# Nanobody substitutions at a glyoxalase interface

The target is a glyoxalase from Streptomyces: MTILKTYARLWSDDLDRALPLLEELTGEQPHLRMAFEEVALAAIGDFLVIAGPAEERARYGHGSATVVVDDLDALLTTLAYAGAVITTPATPGPTGRFLYARHADGTEIEYVEWTPELVRRIIRP

The starting nanobody binder, numbered sequentially along its chain: EVQVVESGGGLVQPGGSLRLSCAASGFSDTDIILFIGWYRQAPGNQHERVAIIFLGGSTLYPDSVKGRFTISRDNAKNTGYLQMNSLKSEDTAVYYCATSILDTGGTMTTYWGQGTQVTVSS

All structures and binding outcomes here are computed predictions rather than measurements.

## CDR1 and its companion loops

Design 1. Binder F35 rests against target F36 and P94, while binder M108 lies along target M34 and A35 and pairs backbones with target R33. True or false: F35→L with M108→V strengthens binding.

Result: False; predicted binding is essentially unchanged. Binder L35 keeps the same partners, and V108 loses target A35 but retains the backbone hydrogen bond. Smaller hydrophobic side chains seem adequate here. The starting design remains the parent sequence, on which substitutions are made until a better design replaces it.

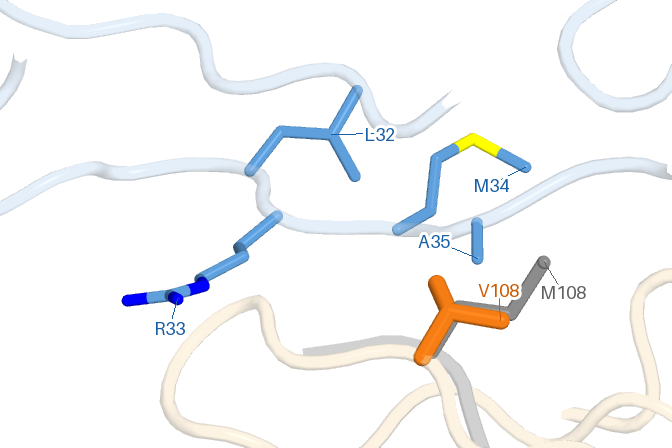
Binder M108→V, with the old side chain gray, the new one orange, and target L32, R33, M34 and A35 blue. Here and below, any dashes link polar atoms that lie close in one sampled model; a bond that most other predictions lack is treated as absent in the text.

Design 2. Binder I32 contacts target E117 and R121, and binder F35 meets target F36 and P94. Binder T59 grazes target P92, and binder D103 has a backbone hydrogen bond to target R121. Do I32→Q, F35→L, T59→F and D103→Q weaken the interaction?

Result: Yes, the predicted interaction weakens greatly. The binder cannot be placed reliably, so no contacts explain the loss. Since design 1 tolerates F35→L, the other substitutions or the combination are likelier causes.

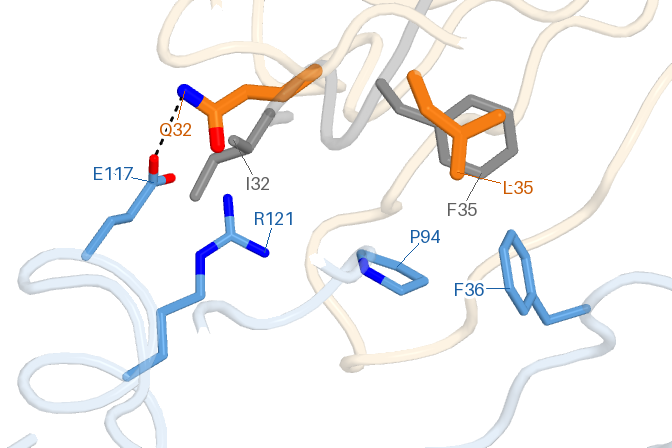
Binder F35→L and I32→Q with target F36, P94, E117 and R121.

Design 3. Binder L34 only brushes target P94, while binder F35 sits against target F36 and P94. If L34→M and F35→Y were made, would binding suffer?

Result: No, binding is predicted to improve, and this becomes the parent sequence. Binder M34 lightly touches target P94 and T115, and binder Y35 keeps the old ring's partners. Binder Y39 gains a hydrogen bond to target E37, while binder L55 and M108 lose target T115 and A35, respectively. A subtle change in fit may explain the gain, but neither substitution can take sole credit.

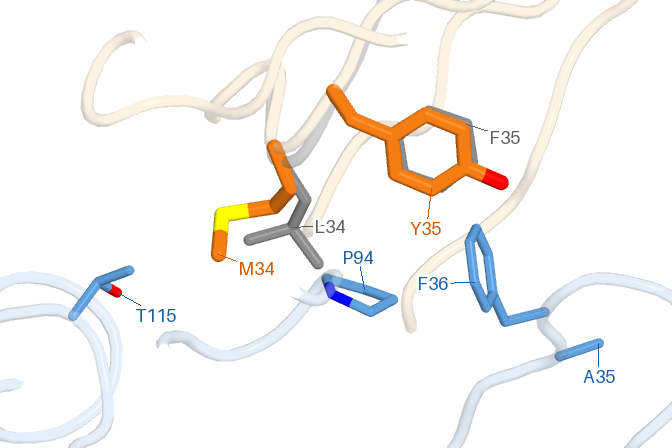
Binder F35→Y and L34→M with target A35, F36, P94 and T115.

Design 4. Binder I32 leans on the target helix at E117 and R121, and binder M34 skims target P94 and T115. Is I32→L with M34→L an upgrade over the parent sequence?

Result: No, it is a predicted downgrade. Binder L32 keeps only target R121, binder L34 brushes only target P94, and binder Y39 loses its bond to target E37. Both substitutions preserve hydrophobicity, so shape is the likelier issue.

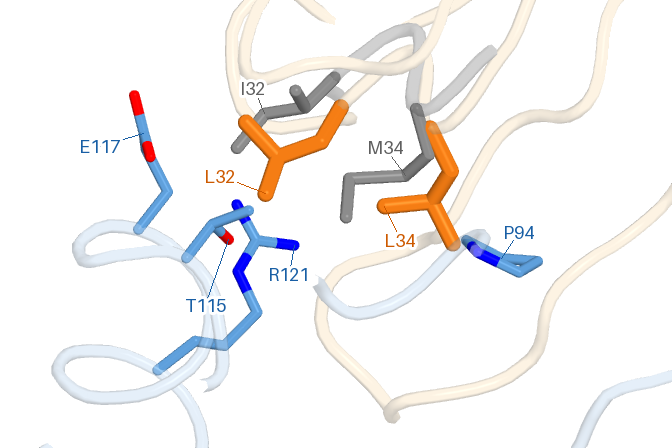
Binder I32→L and M34→L with target P94, T115, E117 and R121.

## Across the three binding loops

Design 5. Binder I32 meets target E117 and R121, and binder L60 meets target P92. Binder S100 has no stable partner, and T107 grazes target R33. True or false: I32→L, L60→H, S100→G and T107→V together strengthen binding.

Result: False; modelled binding stays about the same. Binder L32 keeps only target R121, binder H60 and G100 make no lasting contact, and V107 still grazes target R33. Binder Y35 also loses target P94. The packing of binder L60 appears dispensable in this combination.

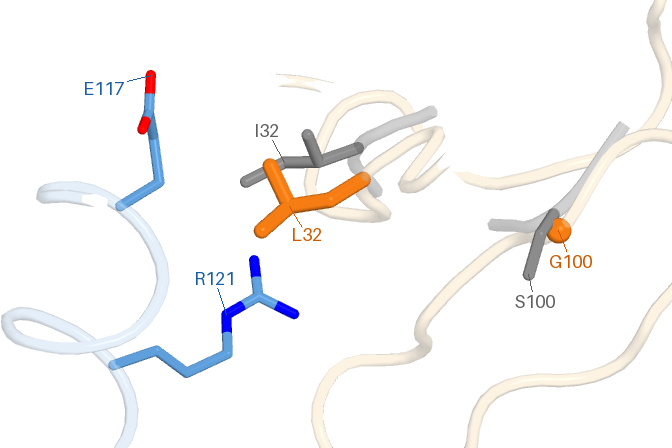
Binder I32→L and S100→G with target E117 and R121.

Design 6. Binder I32 contacts target E117 and R121, and binder Y35 contacts target F36 and P94. Binder F54 covers target P92, G93 and P94, while binder T107 brushes target R33. Do I32→R, Y35→V, F54→Y and T107→Y weaken the interaction?

Result: Yes, the computed interaction is far weaker. Binder Y54 keeps its partners and Y107 hydrogen-bonds to target R33, but binder R32 puts positive charge beside target R121. Binder V35 and I52 lose target F36, and binder Y39 and R49 lose their hydrogen bond and salt bridge to target E37. Repulsion and lost contacts plausibly outweigh the gains.

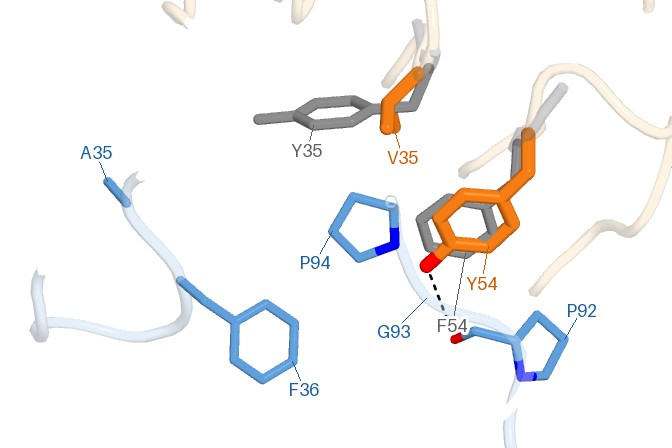
Binder F54→Y and Y35→V with target F36, P92, G93 and P94.

Design 7. Binder T30 and D103 make backbone hydrogen bonds to target R121, and binder I52 touches target F36. Binder M108 pairs with the backbone of target R33 and contacts target M34 and P94. If T30→L, I52→F, D103→Y and M108→Y were made, would binding suffer?

Result: Yes, binding is expected to suffer badly. Yet the old contacts persist, and binder Y108 adds packing against target L32 and a hydrogen bond to the backbone of target P94. Binder L102 also settles against target L118 and R121. The contacts do not explain the loss.

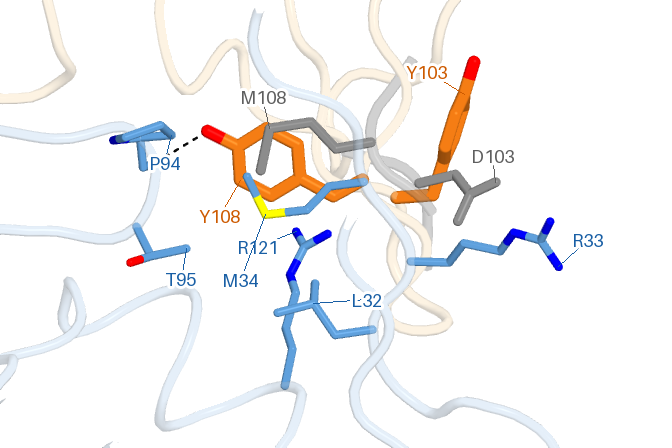
Binder M108→Y and D103→Y with target L32, R33, M34, P94 and R121.

Design 8. Binder I52 rests on target F36, and binder L55 on target E117. Binder M34 skims target P94 and T115, and binder T110 just reaches target A35. Is the combination of M34→Y, I52→M, L55→H and T110→W an upgrade?

Result: No, it is a large predicted downgrade, with no dependable bound arrangement to inspect. Bulky rings at binder positions 34 and 110 might crowd the interface, but that is conjecture.

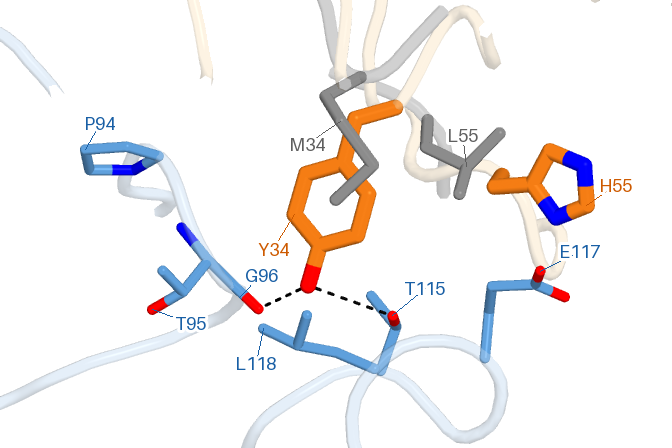
Binder M34→Y and L55→H with target P94, T115, E117 and L118.

Design 9. Binder I32 contacts target E117 and R121, binder I52 meets target F36, and binder L55 meets target E117. Binder G106 pairs backbones with target R33. True or false: I32→D, I52→L, L55→Y and G106→D together strengthen binding.

Result: False; predicted binding gets much weaker. Binder L52 keeps target F36, and binder D106 adds a salt bridge to target R121. However, binder D32 brings negative charge near target E117, binder Y55 disengages, and T30 loses its bond to target R121. Repulsion and poorer packing along the helix probably outweigh the new bridge.

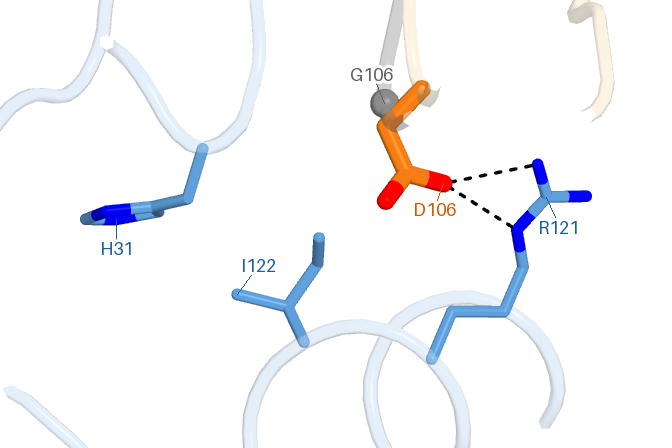
Binder G106→D with target H31, R121 and I122.

## CDR2 and the target's proline patch

Design 10. Binder S58 sits against target P92, and binder M34 lightly touches target P94 and T115. Do M34→L and S58→G weaken the interaction?

Result: No, the modelled interaction is essentially unaffected. Binder G58 and L34 only graze target P92 and P94, respectively. Binder Y35 loses target P94, and binder Y39 loses target E37. New packing of binder L55 on target T115 and binder M108 on target A35 may compensate.

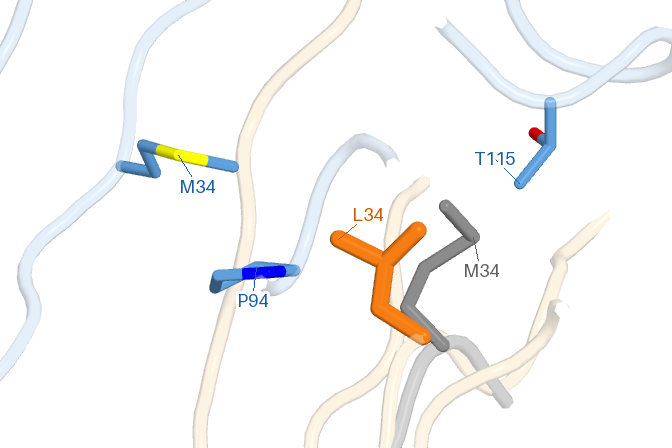
Binder M34→L with target M34, P94 and T115.

Design 11. Binder Y35 contacts target F36 and P94, and binder F54 lies across target P92, G93 and P94. If Y35→F and F54→N were made, would binding suffer?

Result: Yes, predicted binding suffers. Binder N54 trades that packing for a hydrogen bond to the backbone of target G96. Binder F35 now meets target G93 and P94, binder I52 loses target F36, and binder Y39 loses target E37. Aromatic faces fit well against prolines, so losing the ring at binder position 54 is a plausible cause, though it is not isolated.

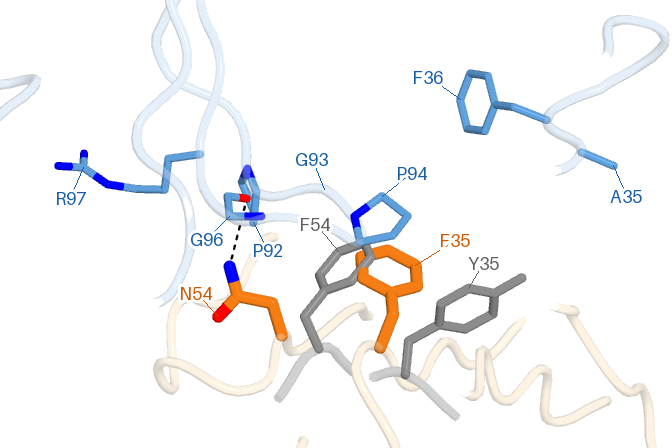
Binder F54→N and Y35→F with target F36, P92, G93, P94 and G96.

## CDR3 and CDR1 around the target helix

Design 12. Binder G106 shares a backbone hydrogen bond with target R33, which binder T107 brushes. Is G106→N with T107→V an upgrade over the parent sequence?

Result: No, it is predicted to be a sideways move. Binder N106 keeps the pairing, hydrogen-bonds to target R121 and the backbone of target H31, and nestles against target L32, R121 and I122. Binder V107 remains peripheral, and I32 loses target R121. The cost of stripping water from an amide may offset its new bonds.

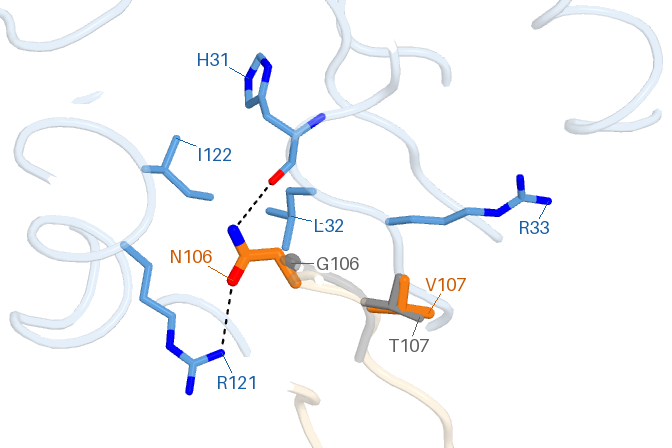
Binder G106→N and T107→V with target H31, L32, R33, R121 and I122.

Design 13. Binder I32 meets target E117 and R121, and binder L102 skims target L32, L118 and R121. Binder D103 and M108 make backbone hydrogen bonds to target R121 and R33, respectively, and binder M108 also contacts target M34 and P94. True or false: I32→D, L102→E, D103→H and M108→Y together strengthen binding.

Result: False; computed binding falls sharply, and the complex is too uncertain for contacts to be assigned. Binder D32 may repel target E117, as suspected in design 9, although the other substitutions could contribute.

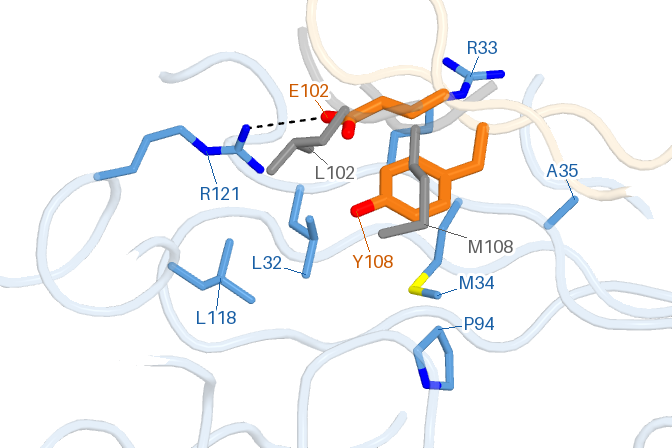
Binder M108→Y and L102→E with target L32, R33, M34, P94, L118 and R121.

Design 14. Binder T30 and G106 make backbone hydrogen bonds to target R121 and R33, respectively. Binder M34 grazes target P94 and T115, and binder Y35 rests on target F36 and P94. Do T30→D, M34→L, Y35→F and G106→N weaken the interaction?

Result: Yes, they weaken the predicted interaction. The backbone bonds and ring packing survive, binder L34 reaches target L118, and binder N106 bonds to target H31 and R121. Binder Y39 loses target E37, but design 10 tolerates that loss, so the contacts offer no clear explanation.

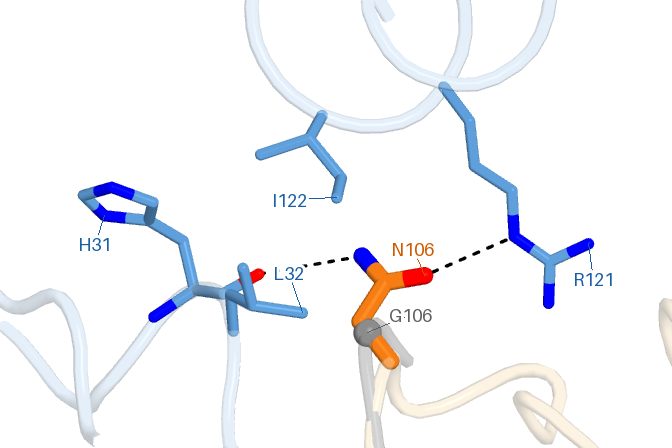
Binder G106→N with target H31, L32, R121 and I122.

Design 15. Binder D29 has no lasting partner, and I32 contacts target E117 and R121. Binder Y35 meets target F36 and P94, and binder S58 meets target P92. If D29→S, I32→L, Y35→F and S58→G were made, would binding suffer?

Result: No, predicted binding improves, and this becomes the parent sequence. Binder L32 holds target E117 and R121, binder F35 keeps target F36, and binder G58 just brushes target P92. Binder Y39 loses its bond to target E37. No new contact explains the gain. Removing the charge at binder position 29 might help, but that substitution is not tested alone.

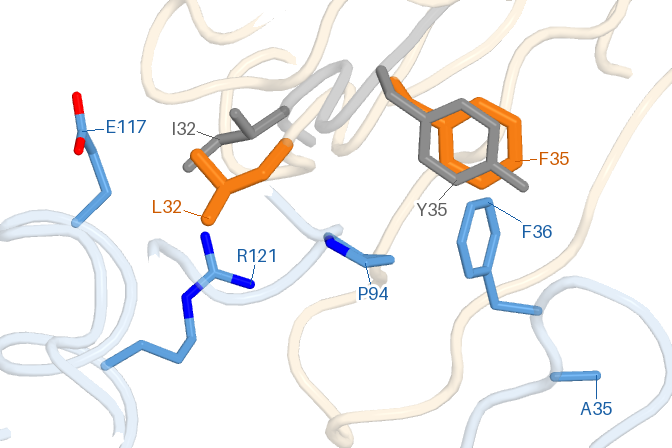
Binder I32→L and Y35→F with target F36, P94, E117 and R121.

## CDR3 along the target strand

Design 16. Binder G105 lightly touches target P30 and H31, and binder G106 pairs backbones with target R33. Is G105→Y with G106→N an upgrade?

Result: No, modelled binding stays about level. Binder Y105 finds no stable partner, perhaps because it faces solvent. Binder N106 keeps the pairing, bonds to target H31 and R121, and contacts target L32 and I122. As in design 12, the extra contacts bring no evident benefit.

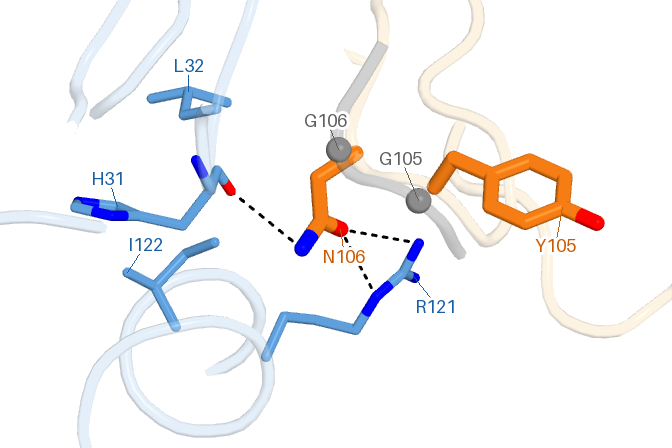
Binder G106→N and G105→Y with target H31, L32, R121 and I122.

Design 17. Binder M34 grazes target P94, binder G56 grazes target T115, and binder L102 skims target L32, L118 and R121. Binder G106 bonds to the backbone of target R33. True or false: M34→W, G56→Q, L102→F and G106→L together strengthen binding.

Result: False; binding is predicted to be far weaker. Binder W34 bonds to the backbone of target P94 and presses on target T115, E117 and L118. Binder Q56 and F102 firm up the old light contacts, and L106 meets target H31 and R121. Meanwhile, binder T30 and L32 lose target R121, and binder L55 loses target E117. The added bulk may displace the existing grip on the helix.

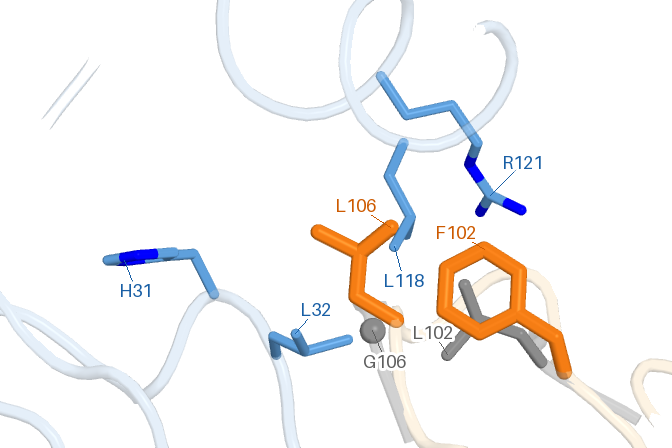
Binder G106→L and L102→F with target H31, L32, L118 and R121.

Design 18. Binder G106 pairs with the backbone of target R33, a residue that binder T107 only just reaches. Do G106→S and T107→V weaken the interaction?

Result: No, the computed interaction holds steady. Binder S106 retains the pairing and adds a hydrogen bond to the backbone of target H31, while binder V107 still brushes target R33. The new bond may simply replace one to water.

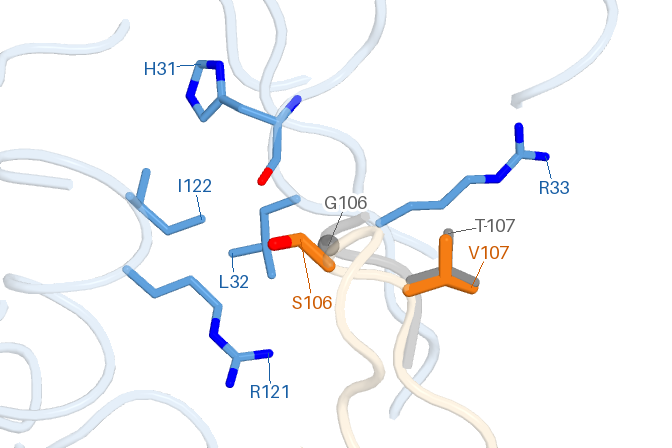
Binder G106→S and T107→V with target H31, L32, R33, R121 and I122.

## The whole interface

Design 15 is the best overall, with far better predicted binding than the start. It carries D29→S, I32→L, L34→M and S58→G, with binder position 35 back at phenylalanine.

Its sequence is: EVQVVESGGGLVQPGGSLRLSCAASGFSSTDLIMFIGWYRQAPGNQHERVAIIFLGGGTLYPDSVKGRFTISRDNAKNTGYLQMNSLKSEDTAVYYCATSILDTGGTMTTYWGQGTQVTVSS

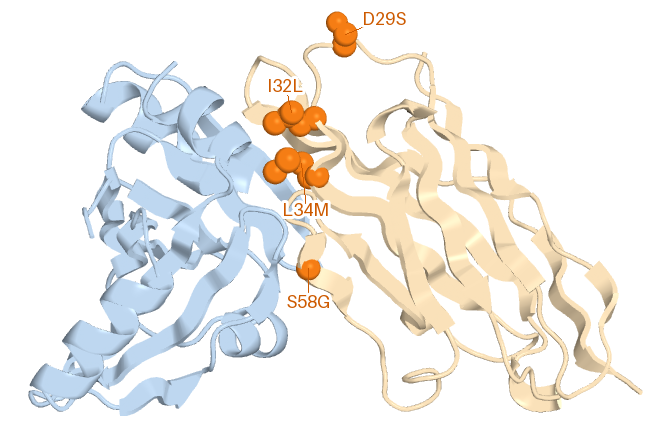
The final complex, with the target pale blue, the binder pale orange, and side chains that differ from the start as orange spheres.

The predictions favor hydrophobic cover over target F36 and P92 to P94, supplied by binder F35, I52, F54 and, less critically, L60. They support an aromatic ring at binder position 54 and phenylalanine or tyrosine at 35, where leucine can also be tolerated. Nearby, binder framework residue R49 supplies a positive partner for target E37.

Against target E117 and R121, they favor leucine or isoleucine at binder position 32, supported by binder L55 and the backbone hydrogen bonds of binder T30 and D103. Methionine at binder position 34 appears in both improved designs. Along the target strand, binder positions 106 and 108 pair backbones with target R33. Glycine, serine or asparagine serves at the former, and methionine or valine at the latter.

The predictions disfavor designs with either charge at binder position 32, which faces both an acidic and a basic target residue, and designs that add several bulky side chains at once. These lessons come from combined substitutions, so each is tentative, but preserving the existing fit appears to matter more than adding contacts.